A lone tyrosine, near the start of a helix, marks one end of the binding site on this anti-anti-sigma factor from Azoarcus. The site continues along that helix and across a neighboring loop and strand. The binder was a 113-residue nanobody. All structures and outcomes here were computed, and none was tested by experiment.

Target sequence: MSHPADTDQPDAEDRLRVALTGDVDIYAAETLKAQLLDQLLRTRVLELDLAEVSLIDTAGMQILVLLKRTAEREGRELRLSQHSATAAEAIQFLGLGPFFGDPLPIQPQWT

Starting nanobody: QVQLQESGGGLVQAGGSLRLSCAASGNPDGIRDMGWYRQAPGKEREFVAAILGRNLSIYADSVKGRFTISRDNAKNTVYLQMNSLKPEDTAVYYCASLGQLYWGQGTQVTVSS

Residues are numbered sequentially along each chain, without an antibody numbering scheme. In the starting model, binder Ser57, Tyr59 and Asp61 formed backbone hydrogen bonds with the target strand at Thr21, Ala19 and Arg17. Binder Leu52, Leu56 and Ile58, in CDR2, rested against the helix and strand, while Arg54 met the target's tyrosine, Tyr27. Each step mutated the best design so far and was compared with it.

## Step 1: Position 52

Leu52Phe was predicted to be harmful. The CDR2 leucine had packed against Thr31 and Leu32 of the target helix, and the variant could not be placed reliably on the target. A rigid ring may fit this spot less well than an aliphatic chain. The starting design was kept.

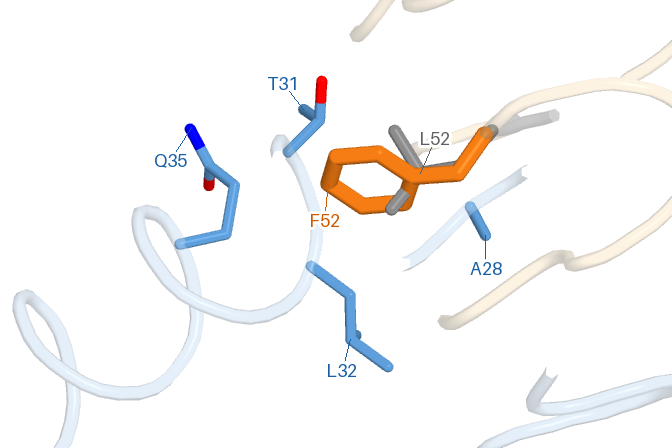
Leu52Phe, overlaid on the earlier pose near Thr31 and Leu32, with the old side chain gray, the new one orange and target residues blue. In every panel, a dashed line is a polar contact in that particular model; the discussion ignores those that don't recur across predictions.

## Step 2: Positions 55 and 56

Asn55Arg + Leu56Thr was computed to be unfavorable and was dropped. In CDR2, Asn55 had hydrogen-bonded to the side chain and backbone of target Asp23, and Leu56 had touched Asp23, Ala28 and Leu32. No dependable binding mode emerged. Arginine complements aspartate in charge but may be too long here, and threonine offers less nonpolar surface than leucine; either could have been responsible.

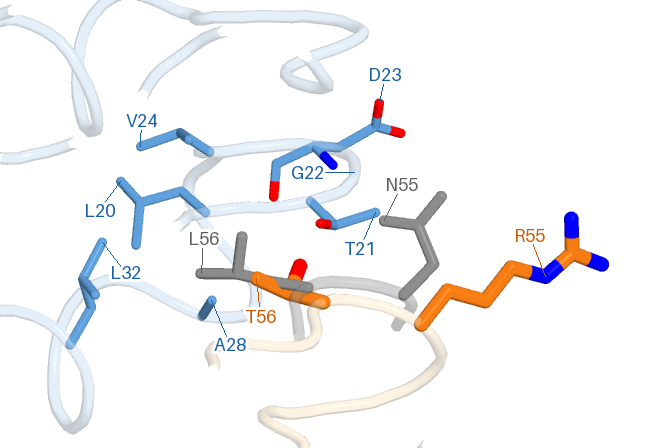
Asn55Arg + Leu56Thr, superimposed on the earlier pose beside target Asp23, Ala28 and Leu32.

## Step 3: Positions 54 and 56

The prediction for Arg54Leu + Leu56Lys was harmful, so the starting design stayed. Arg54 had lain against target Tyr27 and hydrogen-bonded to it, a bond that a leucine side chain cannot make. Lysine brought a charge to the largely nonpolar surface under Leu56. The variant's placement was uncertain, and the two effects could not be separated.

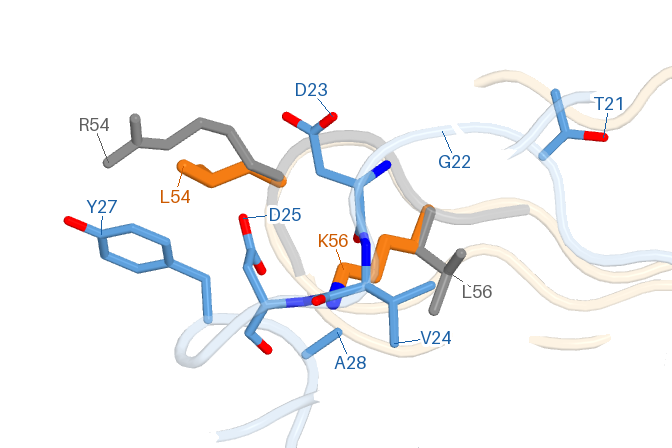
Arg54Leu + Leu56Lys, laid over the earlier pose near target Asp23, Tyr27 and Ala28.

## Step 4: Position 55

Asn55His was computed to be unfavorable and was not retained. Where asparagine had hydrogen-bonded to target Asp23, the histidine variant gave no reliable complex. Histidine can also donate hydrogen bonds, so the result suggested that the size and geometry of the amide mattered as well as its polarity.

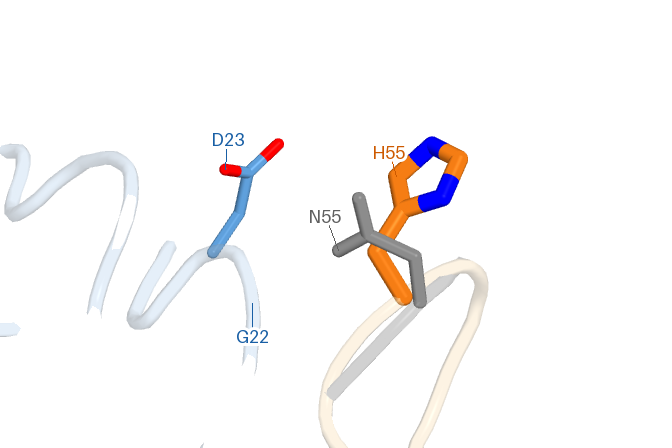
Asn55His, overlaid on the earlier pose next to target Gly22 and Asp23.

## Step 5: Position 59

Tyr59Phe was predicted to be very helpful and became the best design so far. This CDR2 residue formed a backbone hydrogen bond with target Ala19 both before and after the mutation, which removed only the ring hydroxyl. Its contacts did not explain the size of the gain.

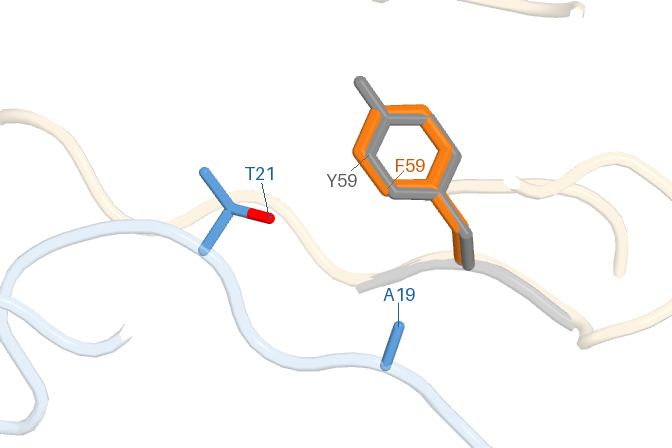
Tyr59Phe beside target Ala19 and Thr21.

## Step 6: Positions 52 and 53

Leu52Trp + Gly53Met was computed to be strongly unfavorable and was discarded. Leu52 had sat against target Ala28, Thr31 and Leu32, while its CDR2 neighbor Gly53 only grazed Tyr27 and Ala28. Both mutations added bulk facing the helix, and crowding may explain why no convincing complex formed.

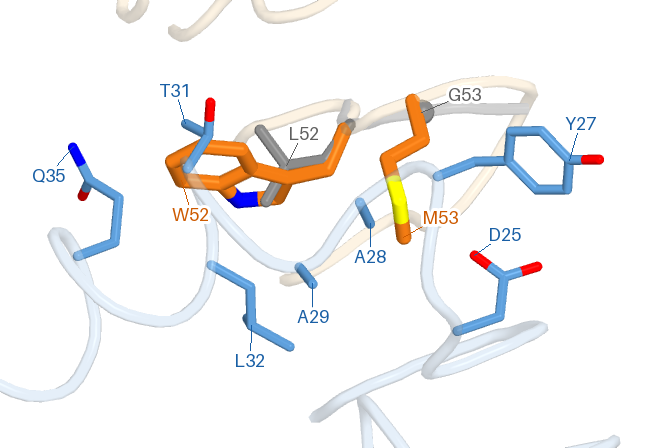
Leu52Trp + Gly53Met, superimposed on the earlier pose along target Tyr27, Ala28, Thr31 and Leu32.

## Step 7: Positions 33 and 53

Asp33Thr + Gly53Tyr was predicted to be very harmful, leaving the step 5 design in place. Asp33, in CDR1, had touched and hydrogen-bonded to target Thr31. A branched threonine might not reproduce that bond, and a tyrosine might not fit where Gly53 approached the helix. With the variant's position unresolved, neither could be singled out.

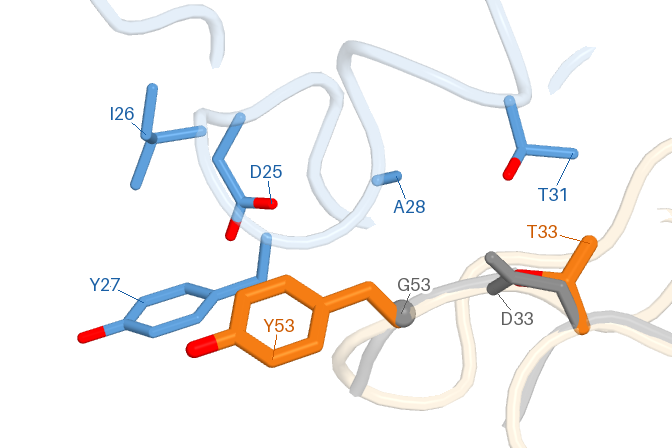
Asp33Thr + Gly53Tyr, laid over the earlier pose near target Tyr27, Ala28 and Thr31.

## Step 8: Positions 52 and 58

Leu52Met + Ile58Leu was computed to be strongly favorable, and both mutations joined Phe59 in the best design so far. Met52 kept the leucine's contacts with target Ala28, Thr31 and Leu32. Ile58 had been touching target Leu20 and Leu32, and Leu58 reached Val18 as well, although binder Leu98 lost contact with target Gln35.

Both mutations changed shape while preserving nonpolar character and approximate size, which plausibly improved the fit across helix and strand. Their separate contributions were unknown.

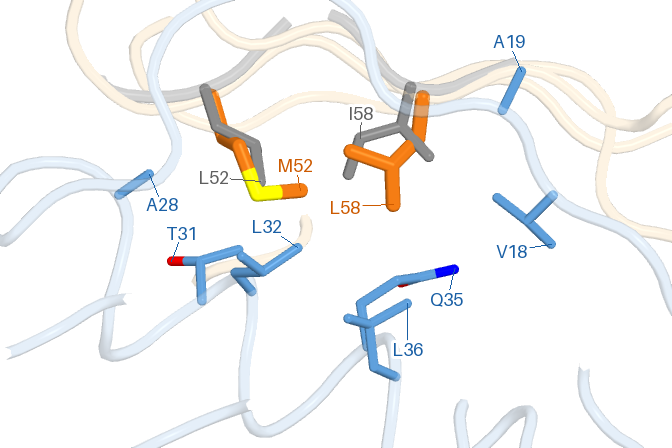
Leu52Met + Ile58Leu with target Val18, Ala28, Thr31 and Leu32.

## Step 9: Position 102

Tyr102Phe was predicted to be harmful and was dropped. Neither side chain at this CDR3 position touched the target consistently, so the contacts offered no explanation. The same removal of a hydroxyl had had the opposite effect at position 59.

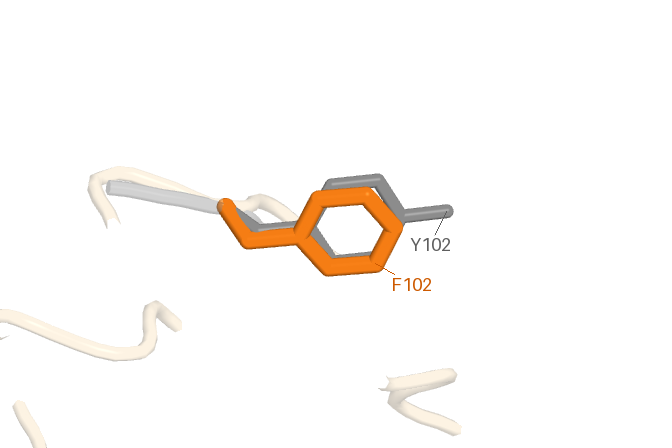
Tyr102Phe, with no target residue close enough to be drawn.

## Step 10: Positions 54 and 56

For Arg54Trp + Leu56Trp, the computed effect was strongly unfavorable, and the step 8 design stood. In that design, Arg54 formed a salt bridge with target Asp25 and leaned on Tyr27, while Leu56 nestled among Gly22, Asp23, Ala28 and Leu32. The variant found no reliable position, perhaps because it lost the charge, added two large rings, or both.

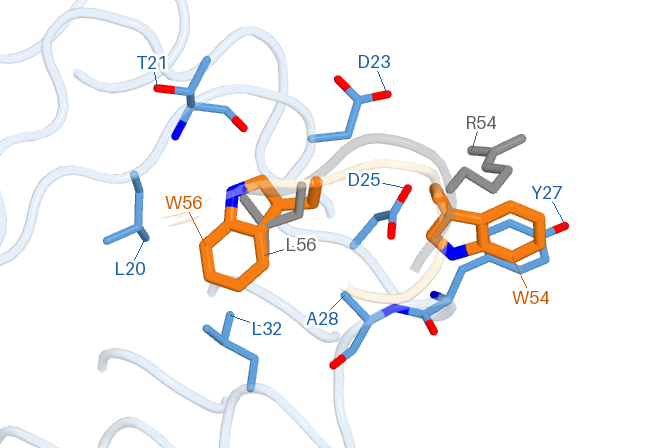
Arg54Trp + Leu56Trp, overlaid on the earlier pose near target Asp23, Asp25, Tyr27 and Leu32.

## Step 11: Positions 56 and 57

Leu56Phe + Ser57Arg was predicted to be very harmful and was not kept. Leu56 had lain between the target's loop and helix, and Ser57 had bonded to target Thr21 through the backbone. Arginine retains those backbone groups, but larger side chains at either position may have disturbed the pairing. The model gave no trustworthy complex in which to check this.

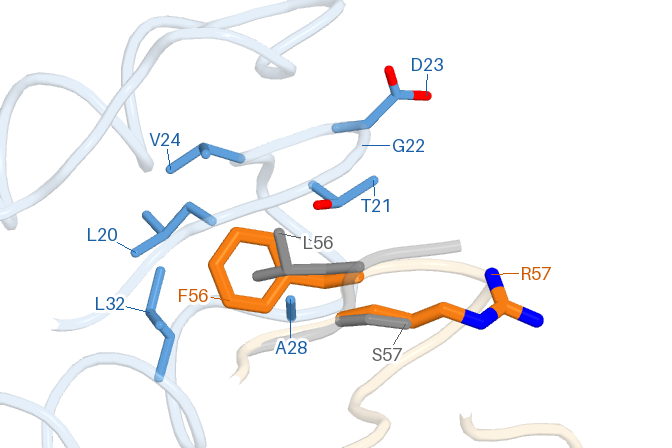
Leu56Phe + Ser57Arg, superimposed on the earlier pose beside target Thr21, Asp23 and Leu32.

## Step 12: Positions 54 and 101

Arg54Met + Leu101Phe was computed to be strongly unfavorable and was set aside. Methionine is long and flexible like arginine but could not maintain the salt bridge to target Asp25. Leu101, in CDR3, had no consistent target contact. The lost charge was the more obvious reason for the variant's uncertain placement, though an indirect effect of Phe101 remained possible.

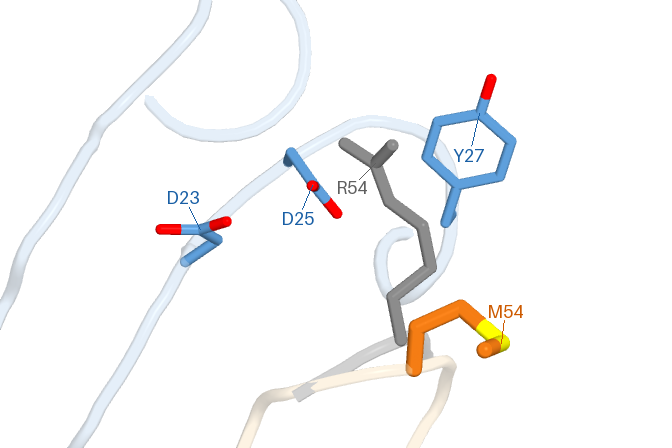
Arg54Met, laid over the earlier pose near target Asp25 and Tyr27.

## Step 13: Positions 55 and 59

Asn55Ile + Phe59Val was predicted to be very harmful, and neither mutation was carried forward. Isoleucine lacks the amide with which Asn55 had bound target Asp23. Valine could in principle keep the backbone bond from Phe59 to target Ala19, but it removed a ring that may support the binder's own structure. No dependable binding mode remained.

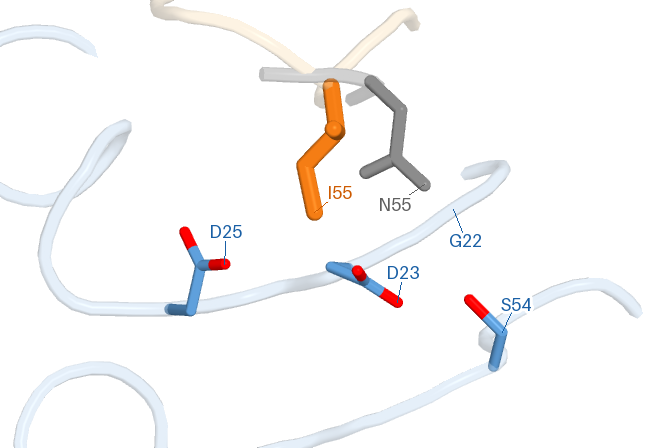
Asn55Ile, overlaid on the earlier pose near target Gly22, Asp23 and Asp25.

## Step 14: Positions 33 and 101

Asp33Asn + Leu101Ile was predicted to be helpful and became the best design so far. Asn33 touched and hydrogen-bonded to target Thr31 as the aspartate had, and Ile101, like the leucine, made no lasting target contact. A neutral amide may be easier to bury than a carboxylate, but the contacts did not reveal which mutation produced the gain.

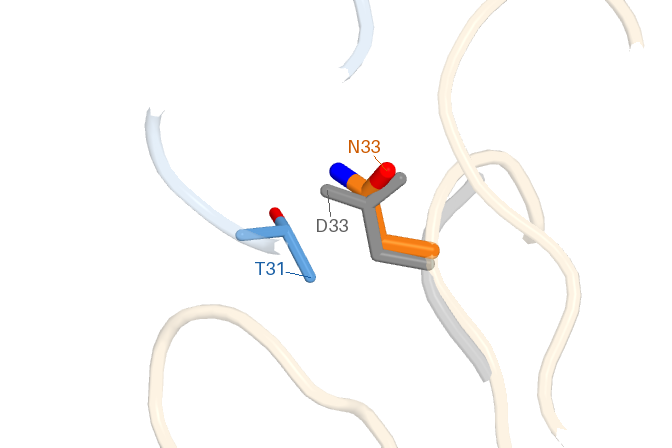
Asp33Asn beside target Thr31.

## Step 15: Positions 54 and 55

Arg54Phe + Asn55Lys was computed to be strongly unfavorable and was discarded. In the step 14 design, Arg54 hydrogen-bonded to target Tyr27 and Asn55 to Asp23. Phenylalanine might have stacked on the tyrosine and lysine might have paired with the aspartate, yet the variant could not be positioned reliably. Those general affinities apparently did not replace the original geometry.

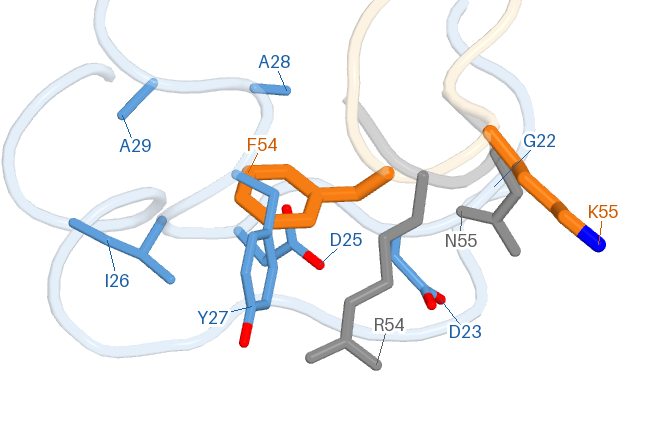
Arg54Phe + Asn55Lys, superimposed on the earlier pose near target Asp23, Asp25 and Tyr27.

## Step 16: Positions 55 and 58

The predicted effect of Asn55Leu + Leu58Trp was very harmful, so the step 14 design stayed. Leucine resembles asparagine in shape, but its side chain cannot hydrogen-bond to target Asp23. Tryptophan may also have overfilled the space Leu58 occupied against target Val18, Leu20 and Leu32. Either could explain the absence of a reliable complex.

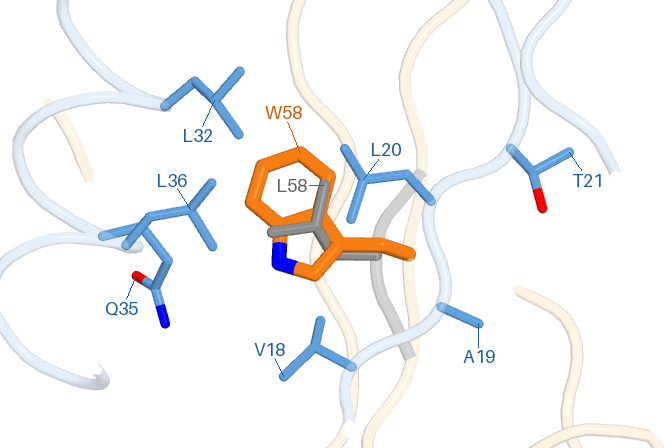
Leu58Trp, laid over the earlier pose against target Val18, Leu20 and Leu32.

## Step 17: Position 53

Gly53Lys was computed to be strongly unfavorable and was not retained. Glycine had only brushed target Tyr27 and Ala28. Lysine packed against Tyr27 and binder Met52 gained contact with target Gln35, but binder Asn55 lost both its hydrogen bonding and its packing with target Asp23. A side chain at position 53 apparently shifted CDR2, consistent with the poor results of the pairs containing methionine or tyrosine there.

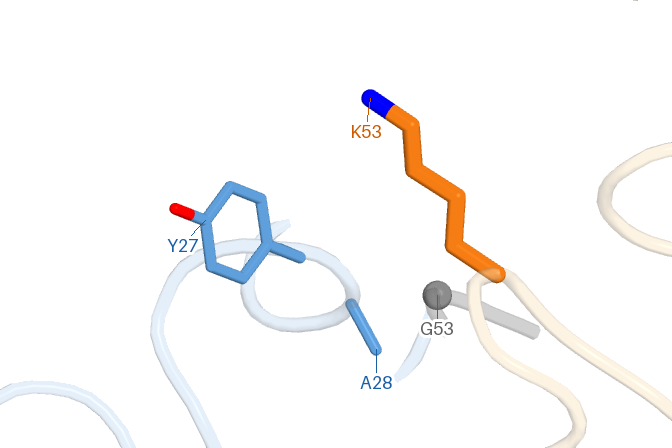
Gly53Lys beside target Tyr27 and Ala28.

## Step 18: Positions 56 and 98

Leu56Phe + Leu98Lys was predicted to be very harmful and was dropped. Phe56 kept the leucine's contacts and added target Leu20, Thr21 and Val24, and binder Leu58 reached target Gln35. However, binder Asn55 lost its hydrogen bond to the Asp23 side chain, and Lys98 in CDR3 gave up the leucine's contact with target Thr31. The broader packing evidently did not compensate, although the penalty could not be assigned to one mutation.

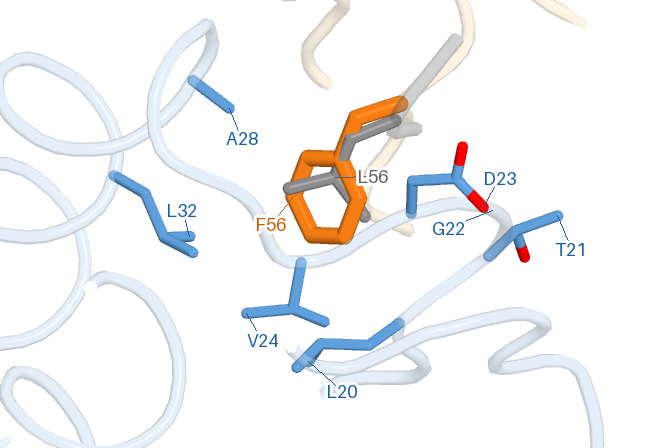
Leu56Phe among target Leu20, Thr21, Asp23, Val24 and Leu32.

## The resulting design

The best design overall came from step 14 and carried Asp33Asn + Leu52Met + Ile58Leu + Tyr59Phe + Leu101Ile. It was computed to be far more favorable than the start, with a confidently modelled interface.

Final nanobody: QVQLQESGGGLVQAGGSLRLSCAASGNPDGIRNMGWYRQAPGKEREFVAAIMGRNLSLFADSVKGRFTISRDNAKNTVYLQMNSLKPEDTAVYYCASLGQIYWGQGTQVTVSS

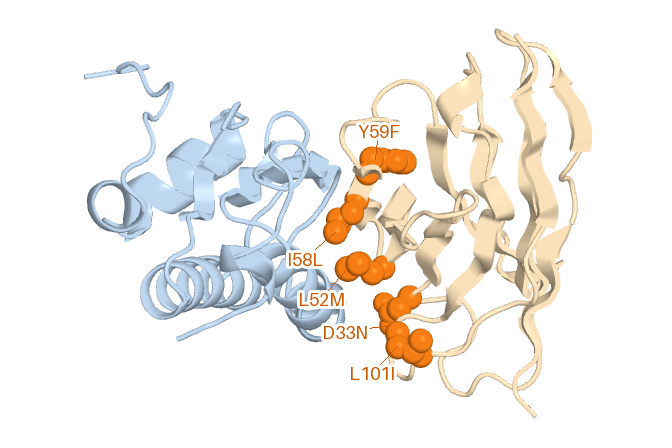
The final complex, with the target pale blue, the binder pale orange and side chains that differ from the start shown as orange spheres.

## What the predictions favor

Along the target strand, the predictions favored backbone pairing from binder positions 57, 59 and 61, with phenylalanine preferred to tyrosine at 59. Nearby, framework Lys64 formed a salt bridge with target Asp49. The surface formed by target Val18, Leu20, Ala28 and Leu32 suited medium-sized nonpolar side chains: Met52, Leu56 and Leu58. On the helix, binder Asn33 and Leu98 met Thr31, while framework Tyr37 and Phe47 met Gln35.

At the CDR2 tip, the predictions favored glycine at 53, arginine at 54 facing target Tyr27 and Asp25, and asparagine at 55 bonded to target Asp23. Every variant that altered this tip fared worse, although position 54 was never changed alone. The predictions argued against aromatic rings at 52, 56 or 58, on evidence mostly from paired mutations, and against gaining contact at the expense of the Asn55 hydrogen bonds.